Student: The target is an antibiotic biosynthesis monooxygenase from Deinococcus: MILSHGTLTFPAAPLDTARSMMRDLAAQTRTEPGCLLYQVSENLETPGGFIISEQWESMDAMQVHLNQPEVGELVEKVKGMGVNDLSITAWSAGEATKIM

The starting antibody Fv is: VH: EVQLQESGPSLVKPSQTLSLTCSVTGDPSFLHNWSWIRKFPGNKLEYMGYILIDGYTYYHPSLKSRISITRDTSKNQYYLQLNSVTTEDTATYYCASSYLTVWGAGTTVTVSS VL: DIVLTQSPATLSVTPGDSVSLSCRASQSVSRYLHWYQQKSHESPRLLIKYASERVSGIPSRFSGSGSGTDFTLSINSVETEDFGMYFCQQSRSLTLTFGGGTKLEIK

The predicted pose of the binder on its target:
Amino acid sequence: MILSHGTLTFPAAPLDTARSMMRDLAAQTRTEPGCLLYQVSENLETPGGFIISEQWESMDAMQVHLNQPEVGELVEKVKGMGVNDLSITAWSAGEATKIM
Amino acid sequence: EVQLQESGPSLVKPSQTLSLTCSVTGDPSFLHNWSWIRKFPGNKLEYMGYILIDGYTYYHPSLKSRISITRDTSKNQYYLQLNSVTTEDTATYYCASSYLTVWGAGTTVTVSS
Amino acid sequence: DIVLTQSPATLSVTPGDSVSLSCRASQSVSRYLHWYQQKSHESPRLLIKYASERVSGIPSRFSGSGSGTDFTLSINSVETEDFGMYFCQQSRSLTLTFGGGTKLEIK
């Protein structure tokens, strides 16, 4: 199982367009093969900051997602909105342990 | 705004190593994955593999024993090596963004004695 | 690997004709099927993503349909600039694969 953490910051307000785009991305990505979780949140400590939490069955499934033309179009769109800090890191995870 | 350009030899002898360079210009700040694709005579396209900015690679299973994709991020260059070539490796070679939305112009490589 | 079979291999048409190009997948690719155009001496250009979504800037005479294993690219009233190669490509799974292409040529 693959866990992923992503961050990006939209420098300009208002954030309505960014929220709509990220909500649509999450809804669409959840329908993709091997996607176990795709969740977008706003960062309480960074105005305009968004956090993306992802879980994928395999690195292959995540890479298939990253090769989708829709992802490429989104990347160019967020770049055009002034985002210059998009960062996504993935880890291979062992067995899950429920803490709460 | 990102532009890709392939370069390398147009003629390679059988059993030698084919080495190609993909040079990236423009602002690639969000384009972290780079692919190599080739087009055979007869117009068949084959996805060869990709490399991530951190060096992680994926290779087509049929090429895995002969292919190497590497990078030099300081030069914004990505490299293809294909070992032990035969005439069946004659093709036009493209580099592209991993999304396959931005492609280089392609470079034709002939493998012949 | 998912094999994409395109037919016909060649379409010879007169400008103004309407045509359909077929792409069949060896197993379901759901909606993850895309269409590219490659004109002489040019690199491939994405026309249709996700079976039916035109990329920005692509003329409305291009349309796509289908899902699963059977897909169609339609060109309503072919124009002279439309002649060239057309490829389908799947992004459902690695490795990414392309169809064998359909050549659209002037009659």
């Amino acid at each position: 199982m693959i866990l992923s953490h992503g961050t990006l910051t939209f420098p300009a307000a208002p954030l309505d367009t960014a929220r709509s785009m990220m909500r649509d991305l999450a809804a669409q990505t959840r329908t993709e093969p091997g996607c176990l979780l795709y969740q977008v949140s706003e960062n309480l400590e960074t105005p305009g900051g968004f956090i993306i939490s992802e879980q994928w069955e395999s690195m292959d499934a995540m890479q298939v997602h990253l090769n989708q033309p829709e992802v490429g179009e989104l990347v160019e769109k967020v770049k055009g909105m002034g985002v210059n800090d998009l960062s996504i890191t993935a880890w291979s995870a062992g067995e899950a342990t429920k803490i709460m | 705004e990102v532009q890709l350009q392939e370069s390398g030899p147009s003629l390679v002898k059988p059993s030698q190593t084919l080495s190609l360079t993909c040079s990236v210009t423009g602002d690639p700040s969000f384009l972290h994955n780079w692919s190599w694709i080739r087009k055979f005579p007869g117009n068949k396209l084959e996805y060869m593999g990709y490399i991530l900015i951190d060096g992680y690679t994926y290779y087509h299973p049929s090429l895995k024993s002969r292919i190497s994709i590497t990078r030099d991020t300081s030069k914004n260059q990505y490299y293809l090596q294909l070992n032990s070539v035969t005439t069946e490796d004659t093709a036009t070679y493209y580099c592209a963004s991993s999304y396959l939305t931005v492609w280089g112009a392609g470079t034709t490589v002939t493998v012949s004695s | 690997d998912i094999v994409l079979t395109q037919s016909p291999a060649t379409l010879s048409v007169t400008p103004g004709d309407s045509v359909s190009l077929s792409c069949r997948a060896s197993q379901s690719v759901s909606r993850y099927l895309h269409w590219y155009q490659q004109k002489s001496h040019e690199s491939p250009r994405l026309l249709i993503k996700y079976a039916s979504e035109r990329v920005s800037g692509i003329p409305s005479r291009f349309s796509g349909s289908g899902s699963g294993t059977d897909f169609t690219l339609s060109i309503n009233s072919v124009e002279t600039e439309d002649f060239g190669m057309y490829f389908c490509q799947q992004s459902r799974s690695l490795t990414l694969t392309f169809g064998g292409g359909t050549k659209l040529e002037i009659k």

How does it sit?

Tutor: Mainly against a helical stretch of the target, from Met59 to Lys79. Numbering is sequential along each chain, with HC and LC marking the antibody's heavy and light chains. HC loops meet target Met59, Gln63, Leu66 and Val75. LC loops gather around target Gln68 and Pro69, with salt bridges from LC Arg31 and Lys49 to target Glu70 and Glu73. All structures and binding effects here are computed, and none has been tested experimentally.

Student: Each mutant is compared with the parent, the best design so far. HC Thr101, in CDR-H3, grazes target Pro69. Is Thr101→Asp worth synthesizing for tighter binding?

Tutor: No, it is predicted to bind far worse, with no reliable pose. A new charge may be awkward in these surroundings, but the loss of so light a contact explains little.

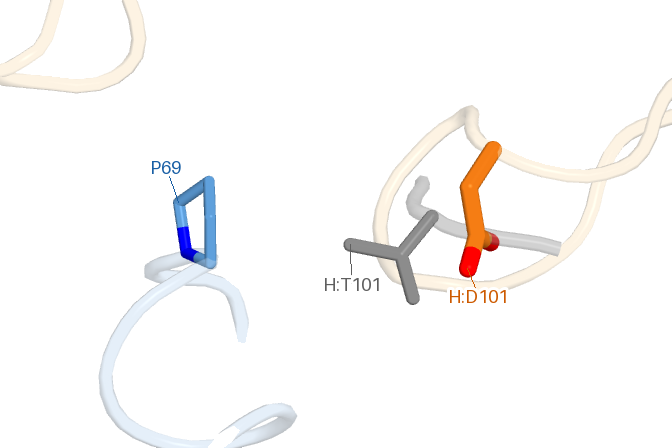
HC Thr101→Asp near target Pro69, with the old side chain gray, the new one orange and target residues blue. In every panel, a dashed line is a polar contact in that particular model; the text goes by what most predictions agree on, which may be fewer bonds.

Student: What's the likely effect of HC His32→Tyr + Tyr99→Phe? His32 has no steady contact, while Tyr99 rests on target Leu66 and Gly72.

Tutor: Likely a gain in binding, so this becomes the parent. Tyr32 hydrogen-bonds to the backbone of target Leu66 and Gly72 and packs against both, plus Val71 and Val75. Phe99 moves onto target Asn67, Gln68 and Pro69. The rings seem to cover more surface together, though neither earns separate credit.

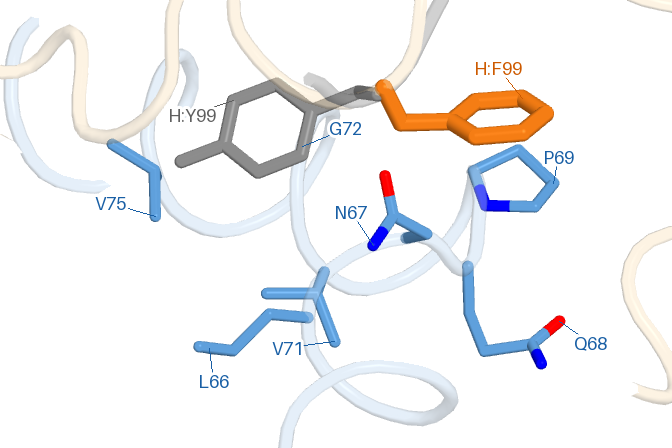
HC Tyr99→Phe beside target Leu66 through Pro69.

Student: HC Asn33, in CDR-H1, hydrogen-bonds to target Asn67. Is Asn33→Gln favourable or unfavourable?

Tutor: Favourable in the prediction, and it is carried forward. Gln33 keeps the bond, while HC Tyr32 loses its packing on target Leu66. The longer amide may reach its partner more comfortably, but the contacts show no obvious gain.

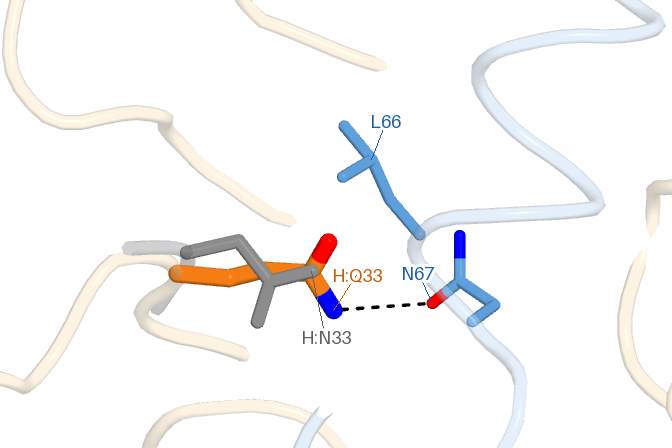
HC Asn33→Gln with target Leu66 and Asn67.

Student: Classify the effect of HC Phe30→Leu + LC Tyr32→Asp + Lys49→His + Val55→Tyr. Phe30 covers a target patch including Val75, Val78 and Leu86. Tyr32 meets target Pro33 and Gln68, Lys49 pairs with Glu73, and Val55 brushes Glu73.

Tutor: Predicted binding is sharply decreased, and no convincing pose emerges. Giving up two packing rings and a salt bridge together is a plausible cause.

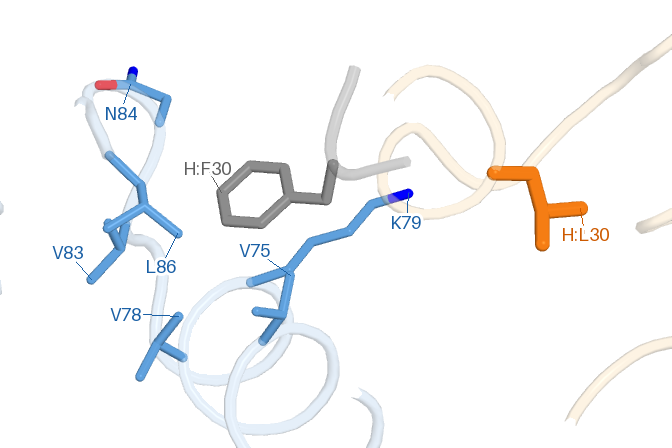
HC Phe30→Leu, overlaid on the parent's pose, near target Val75, Val78 and Leu86.

Student: Is HC Asp54→Pro + Ser98→Asn + Phe99→Pro + Thr101→Asp worth making? Asp54 and Ser98 lack steady contacts, Phe99 lies on target Asn67 through Pro69, and Thr101 grazes Glu76.

Tutor: Yes, it is predicted to bind better and becomes the parent. Pro54 makes no steady contact, Asn98 brushes target Gly72, Pro99 packs on Asn67, and Asp101 sits near the like-charged Glu76. Those contacts don't explain the gain; perhaps the prolines stiffen their loops helpfully. Asp101, damaging alone earlier, is tolerated in this setting.

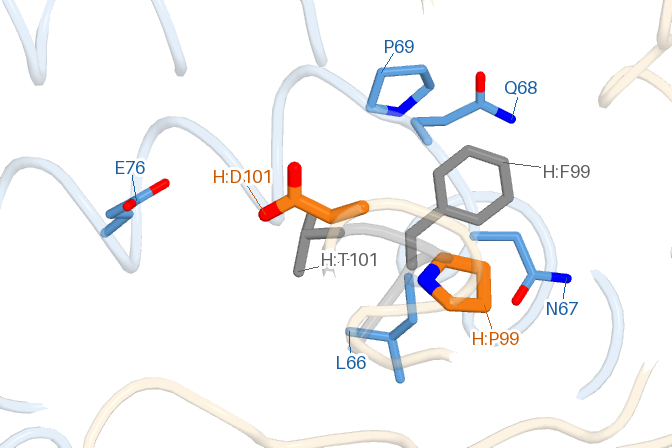
HC Phe99→Pro + Thr101→Asp near target Asn67, Pro69 and Glu76.

Student: What should I expect from HC Tyr50→His + LC Arg31→His + Lys49→Arg + Ser93→Ile? In order, they now hydrogen-bond to target Gln63, pack on Gln28, pair with Glu73 and skim Val64.

Tutor: Likely a large loss in binding. Each replacement still reaches the same partner, but HC Tyr56 loses its bond to target Gln63 and LC Leu94 leaves Asp60. That edge may loosen, though this hardly accounts for so large a drop.

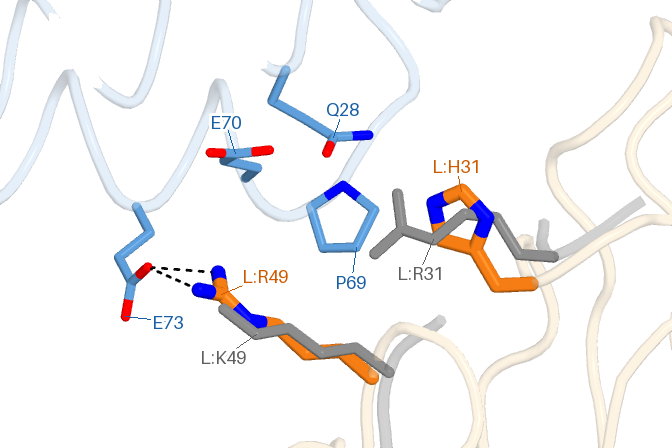
LC Lys49→Arg + Arg31→His with target Gln28, Glu70 and Glu73.

Student: HC Gln33 hydrogen-bonds to target Asn67. Would Gln33→Asp be favourable?

Tutor: Strongly unfavourable, according to the modelling, which finds no dependable pose. Both Asn and Gln made the bond, so the site seems to want a neutral amide. Asp cannot donate a side-chain hydrogen bond, and its charge may be costly to bury.

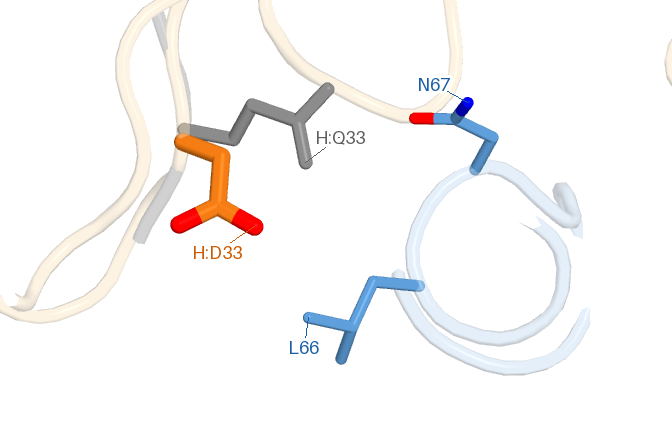
HC Gln33→Asp, overlaid on the parent's pose, beside target Leu66 and Asn67.

Student: How would you classify LC Arg31→Lys + Tyr32→Trp + Tyr50→Arg + Leu94→Val? Arg31 touches target Gln28, and Tyr32 covers Glu32, Pro33 and Gln68. Tyr50 hydrogen-bonds to target Gln68 and the Glu70 backbone, while Leu94 spans Asp60, Gln63 and Val64.

Tutor: Computed binding is decreased. Trp32 keeps the same partners, but Lys31 loses contact and Val94 reaches only target Asp60. Arg50 forms a salt bridge with target Glu70, which apparently cannot repay the lost hydrogen bonds and packing.

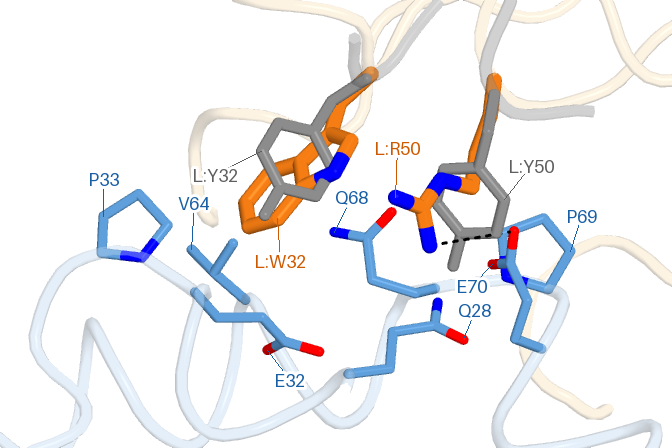
LC Tyr32→Trp + Tyr50→Arg near target Pro33, Gln68 and Glu70.

Student: LC Ser91, in CDR-L3, hydrogen-bonds to target Gln68 through both backbone and side chain. Does Ser91→Asn merit synthesis?

Tutor: No, it is expected to bind worse. Asn91 keeps both bonds and adds one to the backbone of target Asn67. However, HC Tyr56 lets go of target Gln63, and LC Tyr50 loses its bond to Glu70. The larger side chain may nudge its neighbours out of place.

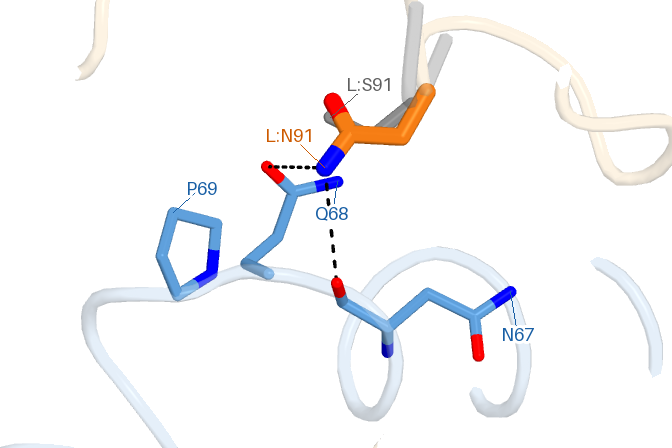
LC Ser91→Asn with target Asn67, Gln68 and Pro69.

Student: What's the likely effect of HC Tyr32→His + LC Tyr50→Asp + Arg92→Tyr + Ser93→Asn? Tyr32 bonds to target Leu66 and Gly72, and Tyr50 to Gln68 and Glu70. Arg92 rests on target Pro33, and Ser93 skims Val64.

Tutor: Likely a large loss in binding. The antibody docks differently, with His32 on target Leu15, Asp50 at Ser20, and Tyr92 and Asn93 by Lys77. Removing two anchoring tyrosines probably undermines the original pose.

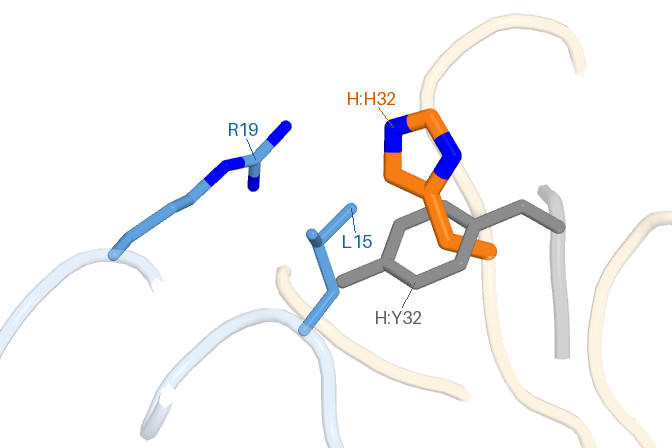
HC Tyr32→His, with the parent overlaid on the mutant's pose, near target Leu15 and Arg19.

Student: HC Asp27, in CDR-H1, forms a salt bridge with target Lys79. Is Asp27→Tyr favourable or unfavourable?

Tutor: Very unfavourable in the prediction. Tyr27 hydrogen-bonds to that lysine and packs against it, but the charge pairing is gone, as is the bond from HC Tyr56 to target Gln63. The lysine seems to prefer an acidic partner.

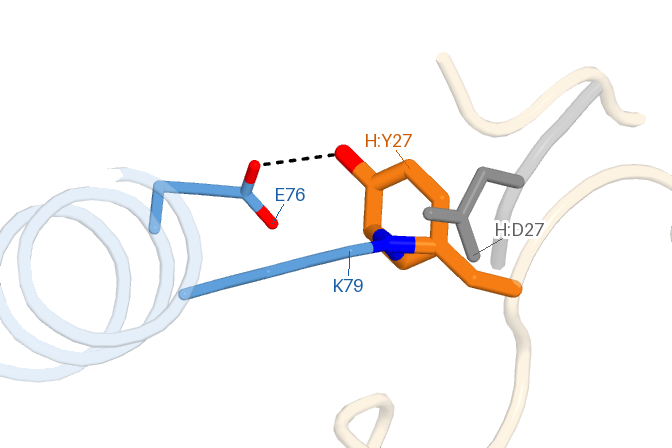
HC Asp27→Tyr with target Glu76 and Lys79.

Student: Classify HC Phe30→Tyr + LC Ser91→Asn + Ser93→Phe + Leu94→Tyr. Phe30 lies on target Val75, Glu76 and Lys79, Ser91 holds Gln68, Ser93 grazes Val64, and Leu94 covers Asp60, Gln63 and Val64.

Tutor: Predicted binding is greatly decreased, with no trustworthy pose. Asn91 was already costly alone, and two added rings may overcrowd CDR-L3.

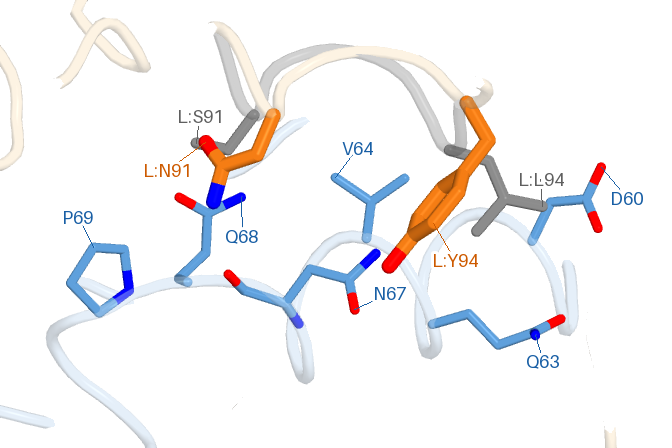
LC Leu94→Tyr + Ser91→Asn, overlaid on the parent's pose, near target Asp60, Val64 and Gln68.

Student: LC Arg31, in CDR-L1, packs on target Gln28. Is Arg31→Asn worth synthesizing?

Tutor: Probably not; predicted binding looks unchanged, so the parent stays. Asn31 has no steady contact, and LC Tyr50 drops its bond to target Gln68. Neither interaction appears essential on its own.

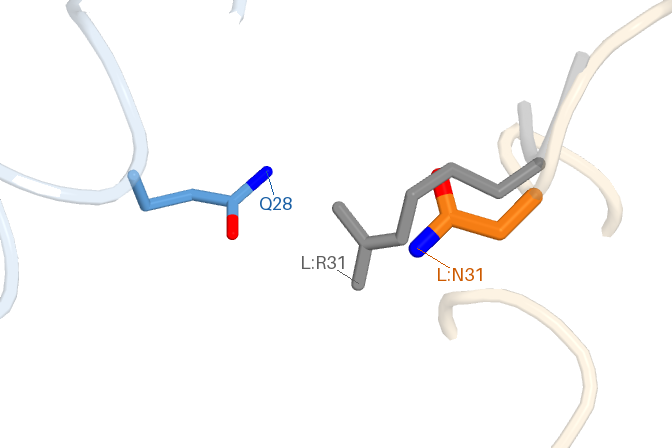
LC Arg31→Asn beside target Gln28.

Student: What would HC Gln33→Asp + LC Tyr32→Phe do? Gln33 bonds to target Asn67, and Tyr32 packs on Glu32, Pro33 and Gln68.

Tutor: Likely a severe loss in binding, without a credible pose. Asp33 did that by itself, so we learn little about removing the tyrosine's hydroxyl.

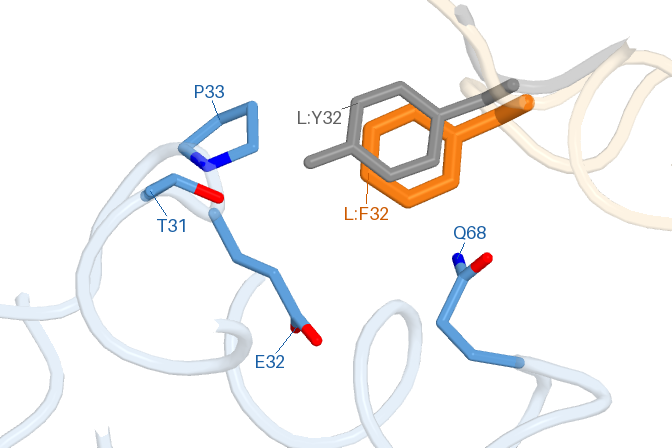
LC Tyr32→Phe, overlaid on the parent's pose, near target Glu32, Pro33 and Gln68.

Student: Is HC Tyr50→Leu + LC Ser91→Gln favourable? They currently hydrogen-bond to target Gln63 and Gln68, respectively.

Tutor: Unfavourable, as modelled. Both replacements merely pack against those glutamines, and HC Tyr56 shifts its bond from target Gln63 to Asp60. Leu has no polar group to offer, and Gln may be too long for the serine's space.

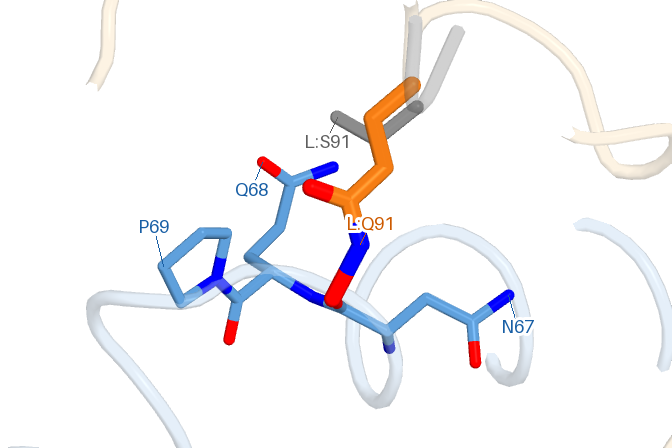
LC Ser91→Gln with target Asn67, Gln68 and Pro69.

Student: How do you classify HC Tyr32→His + Ile53→Arg + LC Val29→Ile + Leu94→Gly? Tyr32 bonds to target Leu66 and Gly72, and Leu94 packs on Asp60, Gln63 and Val64. The other two have no steady contacts.

Tutor: Computed binding is much decreased. His32 only packs on target Leu66, Gly94 hardly reaches the surface, and Arg53 and Ile29 add no contacts. HC Tyr50 and Tyr56 also lose their bonds to target Gln63. Shrinking two well-seated side chains is the likeliest cause.

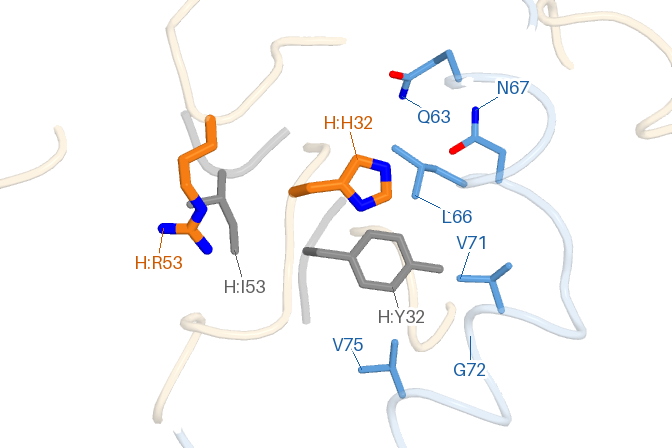
HC Tyr32→His + Ile53→Arg with target Gln63, Leu66, Gly72 and Val75.

Student: HC Asp101 sits close to target Glu76, another acid. Is Asp101→Ser worth making?

Tutor: Probably not; binding is predicted to stay about the same, and the parent stands. Ser101 removes the like charge and brushes target Gly72, while HC Tyr56 loses its bond to Gln63. Either the repulsion is mild or the effects cancel.

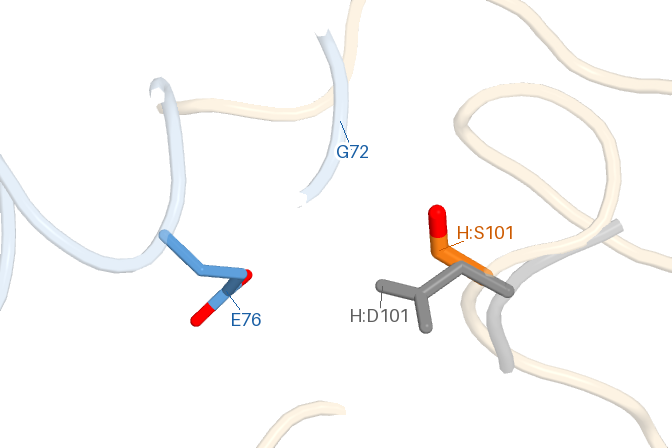
HC Asp101→Ser near target Gly72 and Glu76.

Student: Which design comes out best?

Tutor: The one carrying HC His32→Tyr + Asn33→Gln + Asp54→Pro + Ser98→Asn + Tyr99→Pro + Thr101→Asp, with the LC unchanged. It is predicted to bind far better than the start, through a confidently modelled interface: VH: EVQLQESGPSLVKPSQTLSLTCSVTGDPSFLYQWSWIRKFPGNKLEYMGYILIPGYTYYHPSLKSRISITRDTSKNQYYLQLNSVTTEDTATYYCASNPLDVWGAGTTVTVSS VL: DIVLTQSPATLSVTPGDSVSLSCRASQSVSRYLHWYQQKSHESPRLLIKYASERVSGIPSRFSGSGSGTDFTLSINSVETEDFGMYFCQQSRSLTLTFGGGTKLEIK

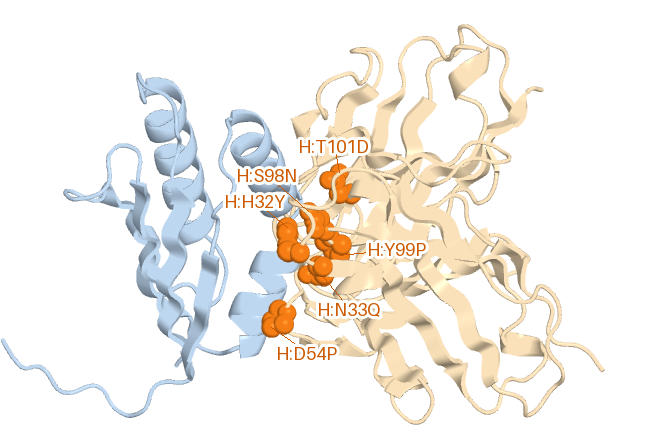
The final complex, with the target pale blue, the antibody pale orange and side chains that differ from the start as orange spheres.

Student: So what does this target want from a binder?

Tutor: The predictions favour an acid at HC 27 facing target Lys79, a neutral amide at HC 33 for Asn67, preferably Gln, and a small serine at LC 91 for Gln68. Single changes support each of these.

Evidence from combined changes favours Tyr at HC 32 for the backbone of target Leu66 and Gly72, Tyr at HC 50 for Gln63, and Tyr at LC 50 around Gln68 to Glu70. It also supports keeping the packing of HC Phe30, LC Tyr32 and LC Leu94, and the salt bridge from LC Lys49 to target Glu73. Pro suits HC 99 alongside its companion changes, while LC 31 and HC 101 show some latitude in the final design.

The predictions argue against an acid at HC 33, extra bulk at LC 91, and trading away the hydrogen-bonding tyrosines. A new contact is a poor bargain when it disturbs those already holding the target's helices.